The target is a response regulator receiver (transcriptional regulatory protein) from Oxalobacteraceae.

Target sequence: MDEPAILVVDDSVDDIETVHVAASRAGVTLPIISVLDADAALRRLDGAAAGTFAFMLLDFNLPGVDGLTFLRQVRQHPVHARLPVVVLTASVNPRDRAAFLAAGADAFHVKTVRLEECLATLTAIFKHWPAPVAAS

Starting minibinder: SNGILTPAEKEAYRRQRAYLRSVLNPDGSIAESDLNEVIDFLKKEGLVGDDFKATLKELAVFVRNQVRRFQIQLEQN

Co-folded model of the target and the binder:
Amino acid sequence: MDEPAILVVDDSVDDIETVHVAASRAGVTLPIISVLDADAALRRLDGAAAGTFAFMLLDFNLPGVDGLTFLRQVRQHPVHARLPVVVLTASVNPRDRAAFLAAGADAFHVKTVRLEECLATLTAIFKHWPAPVAAS
Amino acid sequence: SNGILTPAEKEAYRRQRAYLRSVLNPDGSIAESDLNEVIDFLKKEGLVGDDFKATLKELAVFVRNQVRRFQIQLEQN
Repeated sequence: MDEPAILVVDDSVDDIETVHVAASRAGVTLPIISVLDADAALRRLDGAAAGTFAFMLLDFNLPGVDGLTFLRQVRQHPVHARLPVVVLTASVNPRDRAAFLAAGADAFHVKTVRLEECLATLTAIFKHWPAPVAAS
Repeated sequence: SNGILTPAEKEAYRRQRAYLRSVLNPDGSIAESDLNEVIDFLKKEGLVGDDFKATLKELAVFVRNQVRRFQIQLEQN
């Protein structure tokens, strides 16, 4: 059985590279597939069987379709409606956290200016979510 | 941070961003000779812990991201 990939949806190359460094430091060997917007993310999901992705790391501020609208589309996806979605965003607005959790995000984390906090958050995400998903 | 900055915090972010931008080469890399100075700066400013370590390539990624983070926070305030 092929190991699942991590799907990263973020329009910032620097954020994507930081995710790769954090994953490497956390000992993650799973493939990371990065896309720059919601349309590209949907194309990857539409072409993938259930279980292709271990989880999605989703940025709130995407060009075009924003992350909240995209999350709602994922939760209505015929194959991937139960895909774990972890939001990682620069927004500190508590209404955003509430909106994302109500829309079905599995976790919501803020990207702060303190690099150590961001690395610790990414490490915790990578240690928790890539764990093998038990058969339901 | 909570996304609302005091004047002192804004000044600190501007200073920290300016330094970190200054150590980036135009191609986004950091000179090897600056490695320890940049790590010491990050520690001194409380952006990383005292036992933080990074390779040169990792540090360049972190510094570019940090500059972007400061810019976002300054623009939101």

All structures and effects of sequence changes here are inferred from computer predictions, not measured.

## Candidate 1: Glu58Phe and Phe62Tyr

Both swaps fall in the binder's third helix. Glu58 touches target Val21 and forms a salt bridge with Arg25, while Phe62 nestles among target Val21, Arg25, Leu115 and Leu119.

The pair is predicted to impair binding severely, and the binder can no longer be placed reliably. Losing the salt bridge or pushing a hydroxyl into a greasy patch could each be responsible. The starting design remains the current lead.

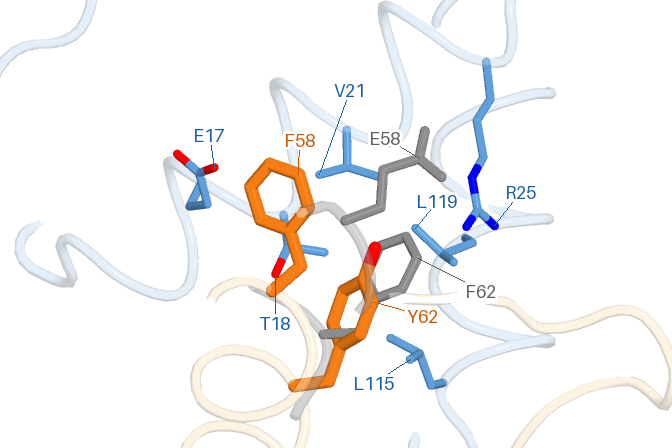
Glu58Phe and Phe62Tyr near target Val21, Arg25, Leu115 and Leu119, with old side chains gray, new ones orange and target residues blue. Only one of the repeated predictions is pictured each time, with dashes for its possible hydrogen bonds; the text follows the consensus of the predictions, so the two can differ.

## Candidate 2: Val48Leu and Gln66Val

Val48, in a binder loop, rests against target Leu115. Gln66, in helix 3, hydrogen-bonds to the backbone of target Val113.

Together, the swaps are predicted to impair binding and are dropped. Leu48 still meets target Leu115, but Val66 only grazes Val113, and the loop loses a backbone bond to target Glu116. Valine may be too short for position 66, though either swap could be at fault.

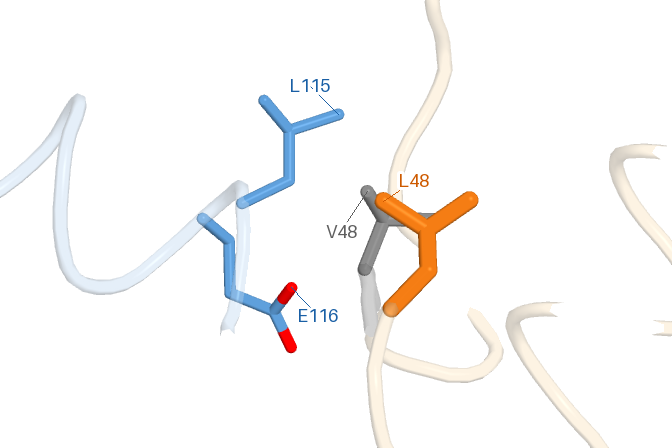
Val48Leu beside target Leu115 and Glu116.

## Candidate 3: Arg69Glu

On helix 3, Arg69 forms a salt bridge with target Asp15 and lies against target Val113 and the similarly charged Lys111.

Reversing its charge is predicted to impair binding sharply, leaving no trustworthy model of the complex. Glutamate probably turns the attraction to Asp15 into repulsion, outweighing any benefit near Lys111. The arginine stays.

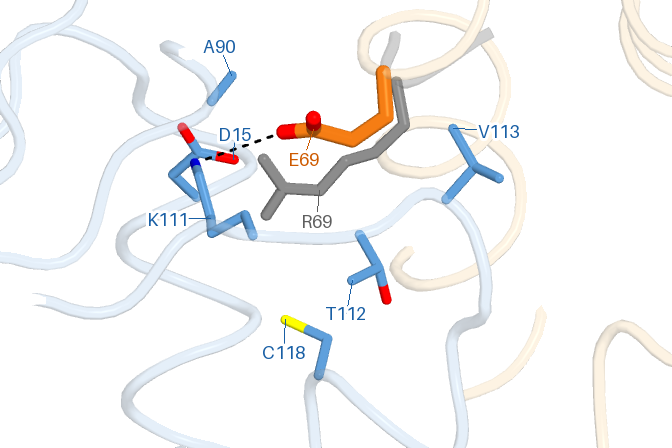
Arg69Glu among target Asp15, Lys111 and Val113.

## Candidate 4: Glu11Ala

Glu11 sits in the binder's first helix and makes no lasting contact with the target.

Alanine here is predicted to impair binding greatly, so it is discarded. The binder's placement becomes uncertain, and the contacts do not explain why.

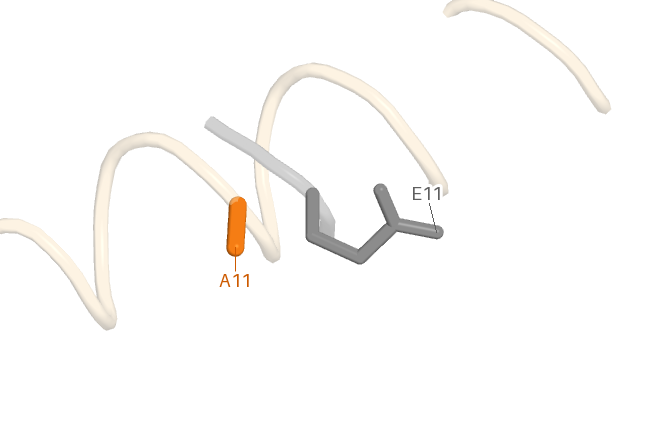
Glu11Ala, with no target residue close enough to draw.

## Candidate 5: Leu47Glu and Gln66Trp

The backbone of binder loop residue Leu47 hydrogen-bonds to the backbones of target Leu115 and Glu116, next to where binder Gln66 bonds to target Val113.

This combination is predicted to impair binding heavily and is set aside. No dependable arrangement emerges. A new negative charge near target Glu116 could be unfavorable, as could tryptophan's bulk.

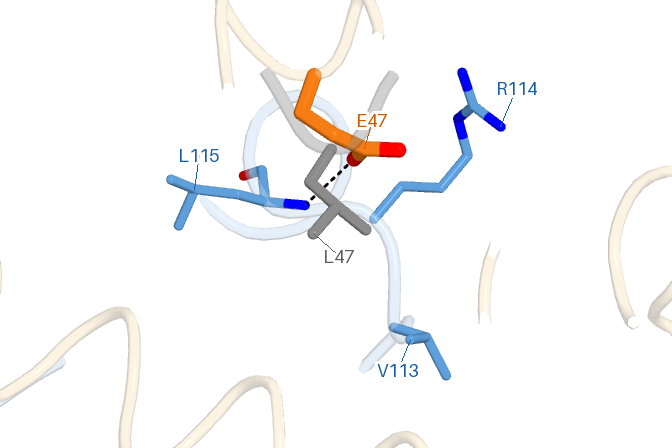
Leu47Glu alongside target Val113, Arg114 and Leu115.

## Candidate 6: Gln66Gly

This swap removes the binder side chain that reaches the backbone of target Val113.

On its own, it is predicted to impair binding badly, and the current lead stands. Without a reliable complex the reason is a guess, but glycine leaves nothing to cover this part of the target and tends to loosen helices.

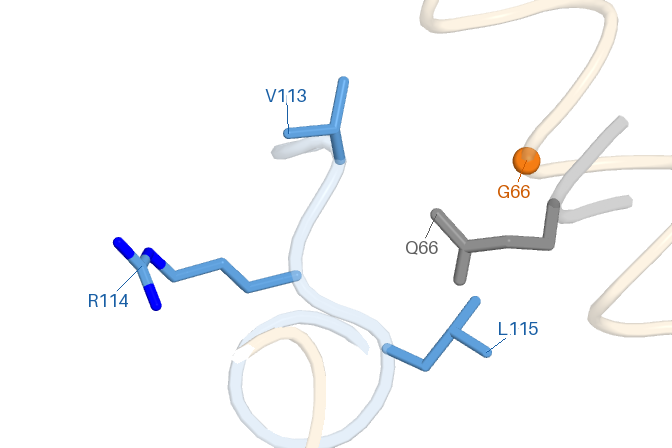
Gln66Gly facing target Val113, Arg114 and Leu115.

## Candidate 7: Lys53Thr and Asn65Gly

In the binder's loop, Lys53 uses its backbone to hydrogen-bond with target Arg25. Asn65, on helix 3, bonds to target Asp15 and Thr18.

The two swaps are predicted to improve binding, making this the current lead. Thr53 preserves the backbone bond, while Gly65 gives up asparagine's bonds and only brushes Asp15. Binder Phe62 now reaches target Thr18, and binder Arg69 meets target Cys118 and bonds to the Thr112 backbone. A smaller residue at 65 may let the helix settle more comfortably, but neither swap is tested alone.

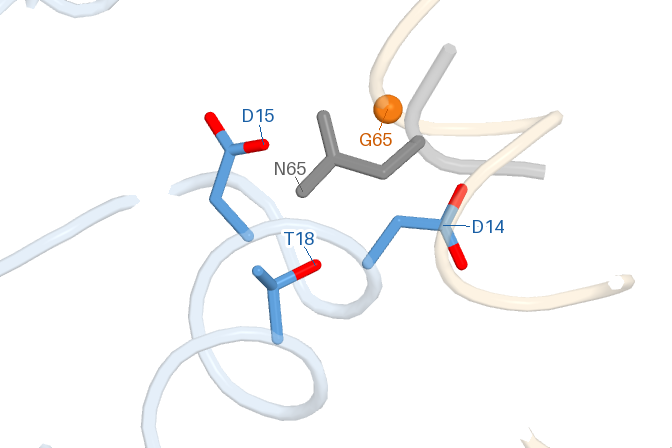
Asn65Gly opposite target Asp14, Asp15 and Thr18.

## Candidate 8: Ile72Glu

Toward the end of helix 3, the current lead's Ile72 leans on target Ala90.

Glutamate is predicted to improve binding and is carried forward. It keeps the Ala90 contact, although it brings a negative charge near target Asp15. Elsewhere, binder Gln76 gains a hydrogen bond to the Ala90 backbone, and binder Glu58 settles against target Arg25. These adjustments may outweigh the repulsion.

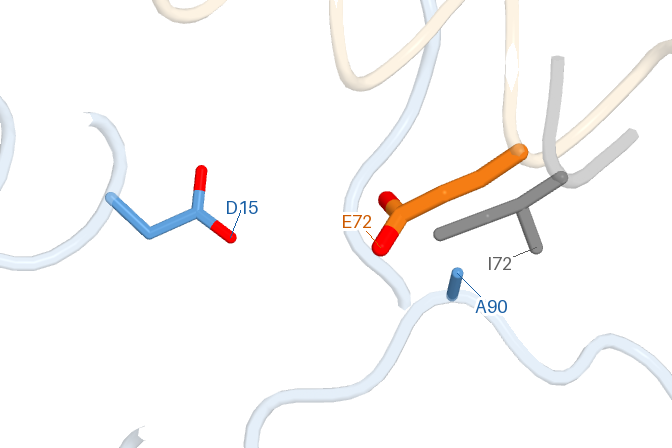
Ile72Glu near target Asp15 and Ala90.

## Candidate 9: Tyr13Phe and Gln66Trp

Both binder residues meet target Val113: Tyr13 presses against it from helix 1, and Gln66 bonds to its backbone.

The changes are predicted to impair binding substantially, and neither is kept. Both contacts survive, and Trp66 adds nonpolar contact with target Val113 and Leu115. However, binder Leu47 loses its backbone bond to target Glu116. The large ring may disturb the neighboring loop, though the missing tyrosine hydroxyl could also matter.

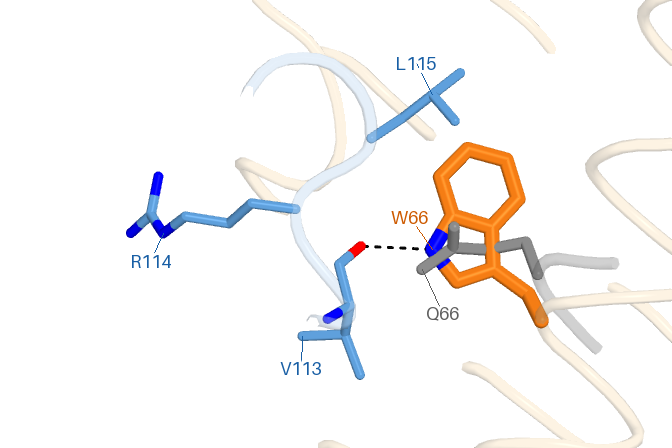
Gln66Trp beside target Val113, Arg114 and Leu115.

## Candidate 10: Asn2Gln and Leu47Val

Asn2, near the binder's N-terminus, skims target Val92. Leu47 makes the loop's backbone bonds to target Leu115 and Glu116.

These conservative swaps are predicted to impair binding severely and are dropped. Both new residues retain the old contacts, but binder Gln73 loses a bond to the backbone of target Ala90, and binder Arg69 no longer rests on target Lys111. Those shifts do not readily explain so large an effect.

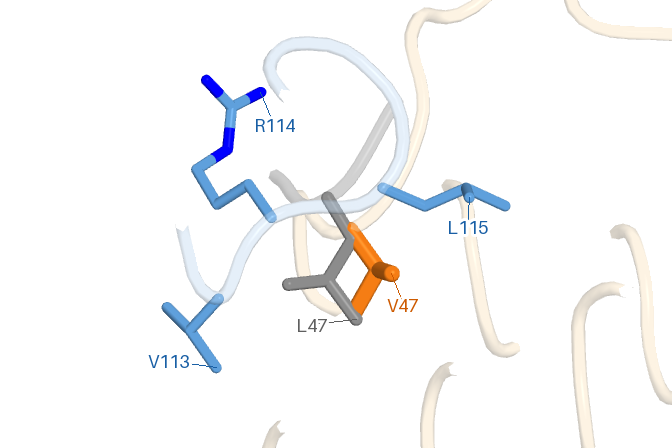
Leu47Val next to target Val113, Arg114 and Leu115.

## Candidate 11: Val61Ile and Arg68Gln

On helix 3, Val61 fits against target Glu17, Thr18 and Val21. Arg68 forms salt bridges with target Asp11 and Asp15 and a hydrogen bond with Ser12.

Binding is predicted to be strongly impaired, so the current lead holds. Ile61 loses Thr18, and Gln68 merely touches Ser12. Removing a positive charge from this acidic patch is a plausible cause, perhaps compounded by isoleucine's poorer fit.

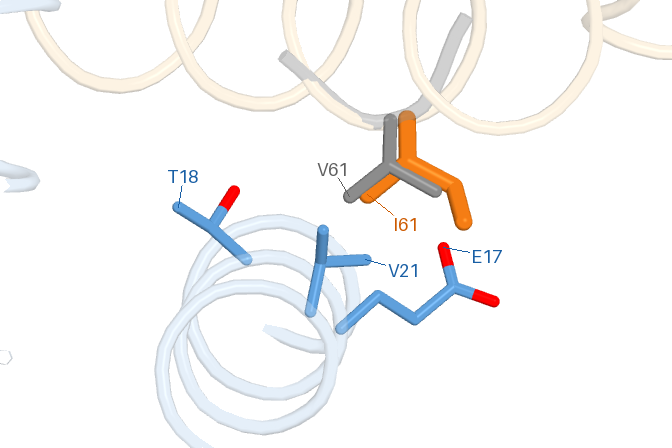
Val61Ile against target Glu17, Thr18 and Val21.

## Candidate 12: Gln66Leu

Here the binder trades glutamine, with its hydrogen bond to target Val113, for a nonpolar side chain of similar size.

Predicted binding is essentially unchanged, and the current lead keeps glutamine. Leu66 lies against target Val113 and Leu115, suggesting that nonpolar contact can substitute for the bond. Set beside the glycine result, this points to suitably filling the space as the main requirement.

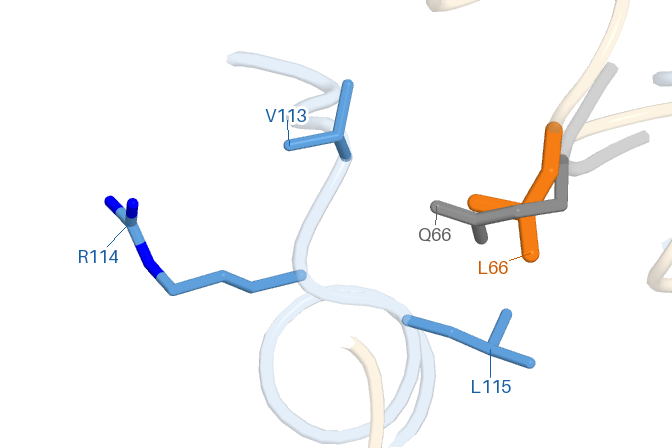
Gln66Leu with target Val113, Arg114 and Leu115.

## Candidate 13: Tyr13Ile and Arg64Lys

Binder Tyr13 contacts target Val113, while Arg64 on helix 3 forms salt bridges with target Asp14 and Glu17.

Replacing both is predicted to impair binding by a wide margin, and the swaps are discarded. Ile13 has no stable target contact, and Lys64 pairs only with Glu17. Arginine's broad tip probably spans the acids better than lysine can, but the lost aromatic contact may share the blame.

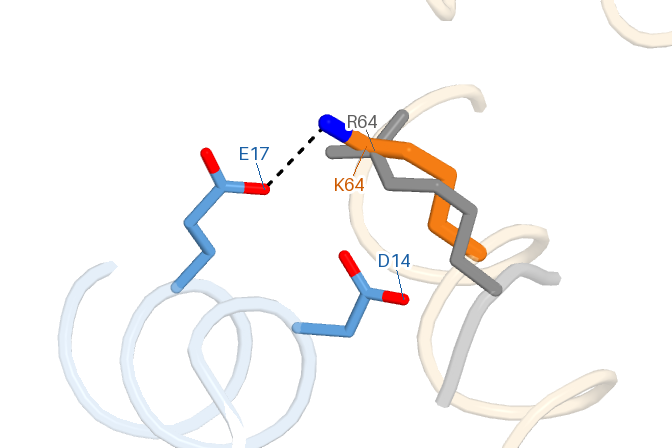
Arg64Lys facing target Asp14 and Glu17.

## Candidate 14: Phe70Ser

Phe70, on helix 3, is another binder ring resting on target Val113.

Serine is predicted to impair binding greatly, so phenylalanine stays. The small polar side chain scarcely reaches Val113, and no other contacts change. The likely cost is lost hydrophobic cover over that valine.

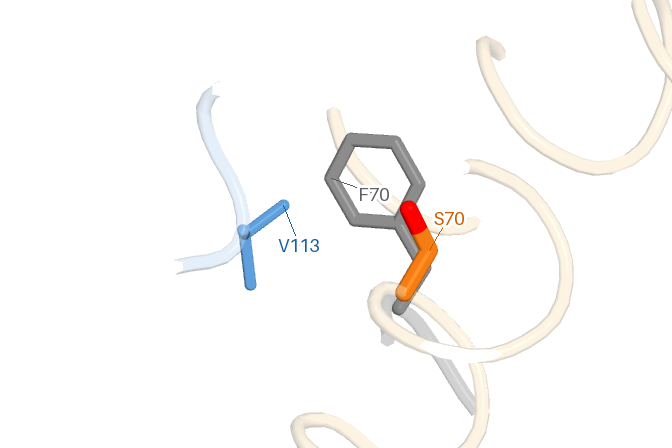
Phe70Ser beside target Val113.

## Candidate 15: Gly65Tyr and Arg69Asn

In the current lead, Gly65 lightly contacts target Asp14 and Thr18. Arg69 lies along target Lys111 and bonds to the Thr112 backbone.

This pair is predicted to impair binding and is not adopted. Tyr65 reaches target Asp15, Thr18, Leu115 and Cys118, while Asn69 keeps the Thr112 bond but loses Lys111. Tyrosine may crowd the interface, or its added contacts may fail to compensate for losing arginine.

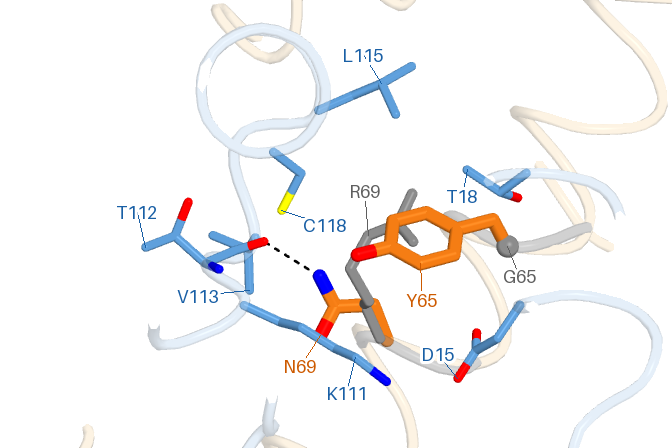
Gly65Tyr and Arg69Asn among target Asp15, Thr18, Lys111, Thr112, Leu115 and Cys118.

## Candidate 16: Asn36Gln and Glu37Lys

These neighbors lie in the binder's second helix, and neither consistently touches the target.

The swaps are predicted to improve binding, and both join the current lead. The new residues also lack steady target contacts, but binder Phe52 and Gln66 now rest against target Leu115. The effect may be indirect, through the binder's fold or overall charge; the contacts do not settle it.

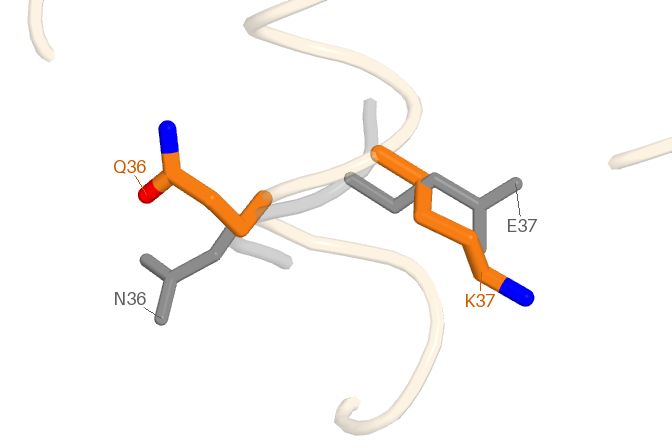
Asn36Gln and Glu37Lys, with no target residue near enough to show.

## The resulting design

Candidate 16 is the best overall. It carries Asn36Gln, Glu37Lys, Lys53Thr, Asn65Gly and Ile72Glu, which together are predicted to improve binding greatly over the start, with a confidently modelled interface.

Final sequence: SNGILTPAEKEAYRRQRAYLRSVLNPDGSIAESDLQKVIDFLKKEGLVGDDFTATLKELAVFVRGQVRRFQEQLEQN

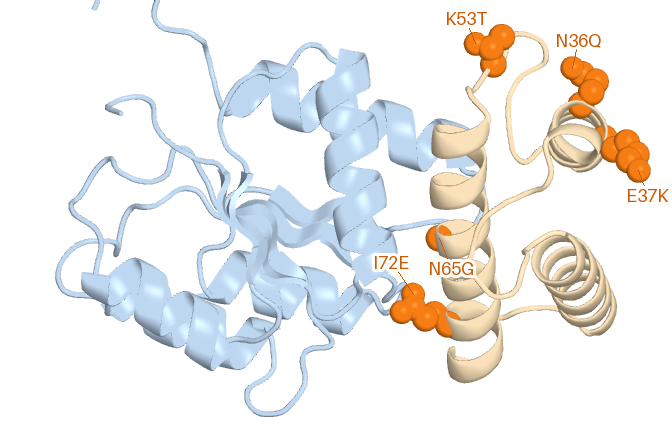
The final complex, with the target pale blue, the binder pale orange and side chains that differ from the start as orange spheres.

## What this target wants

The predictions favor a binder helix that presents arginines to the target's acidic patch: Arg64 to Asp14 and Glu17, Arg68 to Asp11 and Asp15, and Arg69 to Asp15. Only Arg69 is tested alone, and only by charge reversal. Binder Glu58 supplies the opposite pairing, with target Arg25.

They also favor hydrophobic cover, with binder Val61 and Phe62 over target Val21, Phe62 extending to target Leu115 and Leu119, and the rings of binder Tyr13 and Phe70 on target Val113. Binder position 66 suits a medium-sized glutamine or leucine, beside a loop whose Leu47 pairs its backbone with target Leu115 and Glu116. Glutamate is favored at binder position 72, as are the pairs Thr53 with Gly65 and Gln36 with Lys37.

In the binder, the predictions argue against glutamate at 69, glycine at 66, serine at 70 and alanine at 11. Tryptophan at 66 and replacements for Leu47 also look risky, though they appear only alongside other swaps.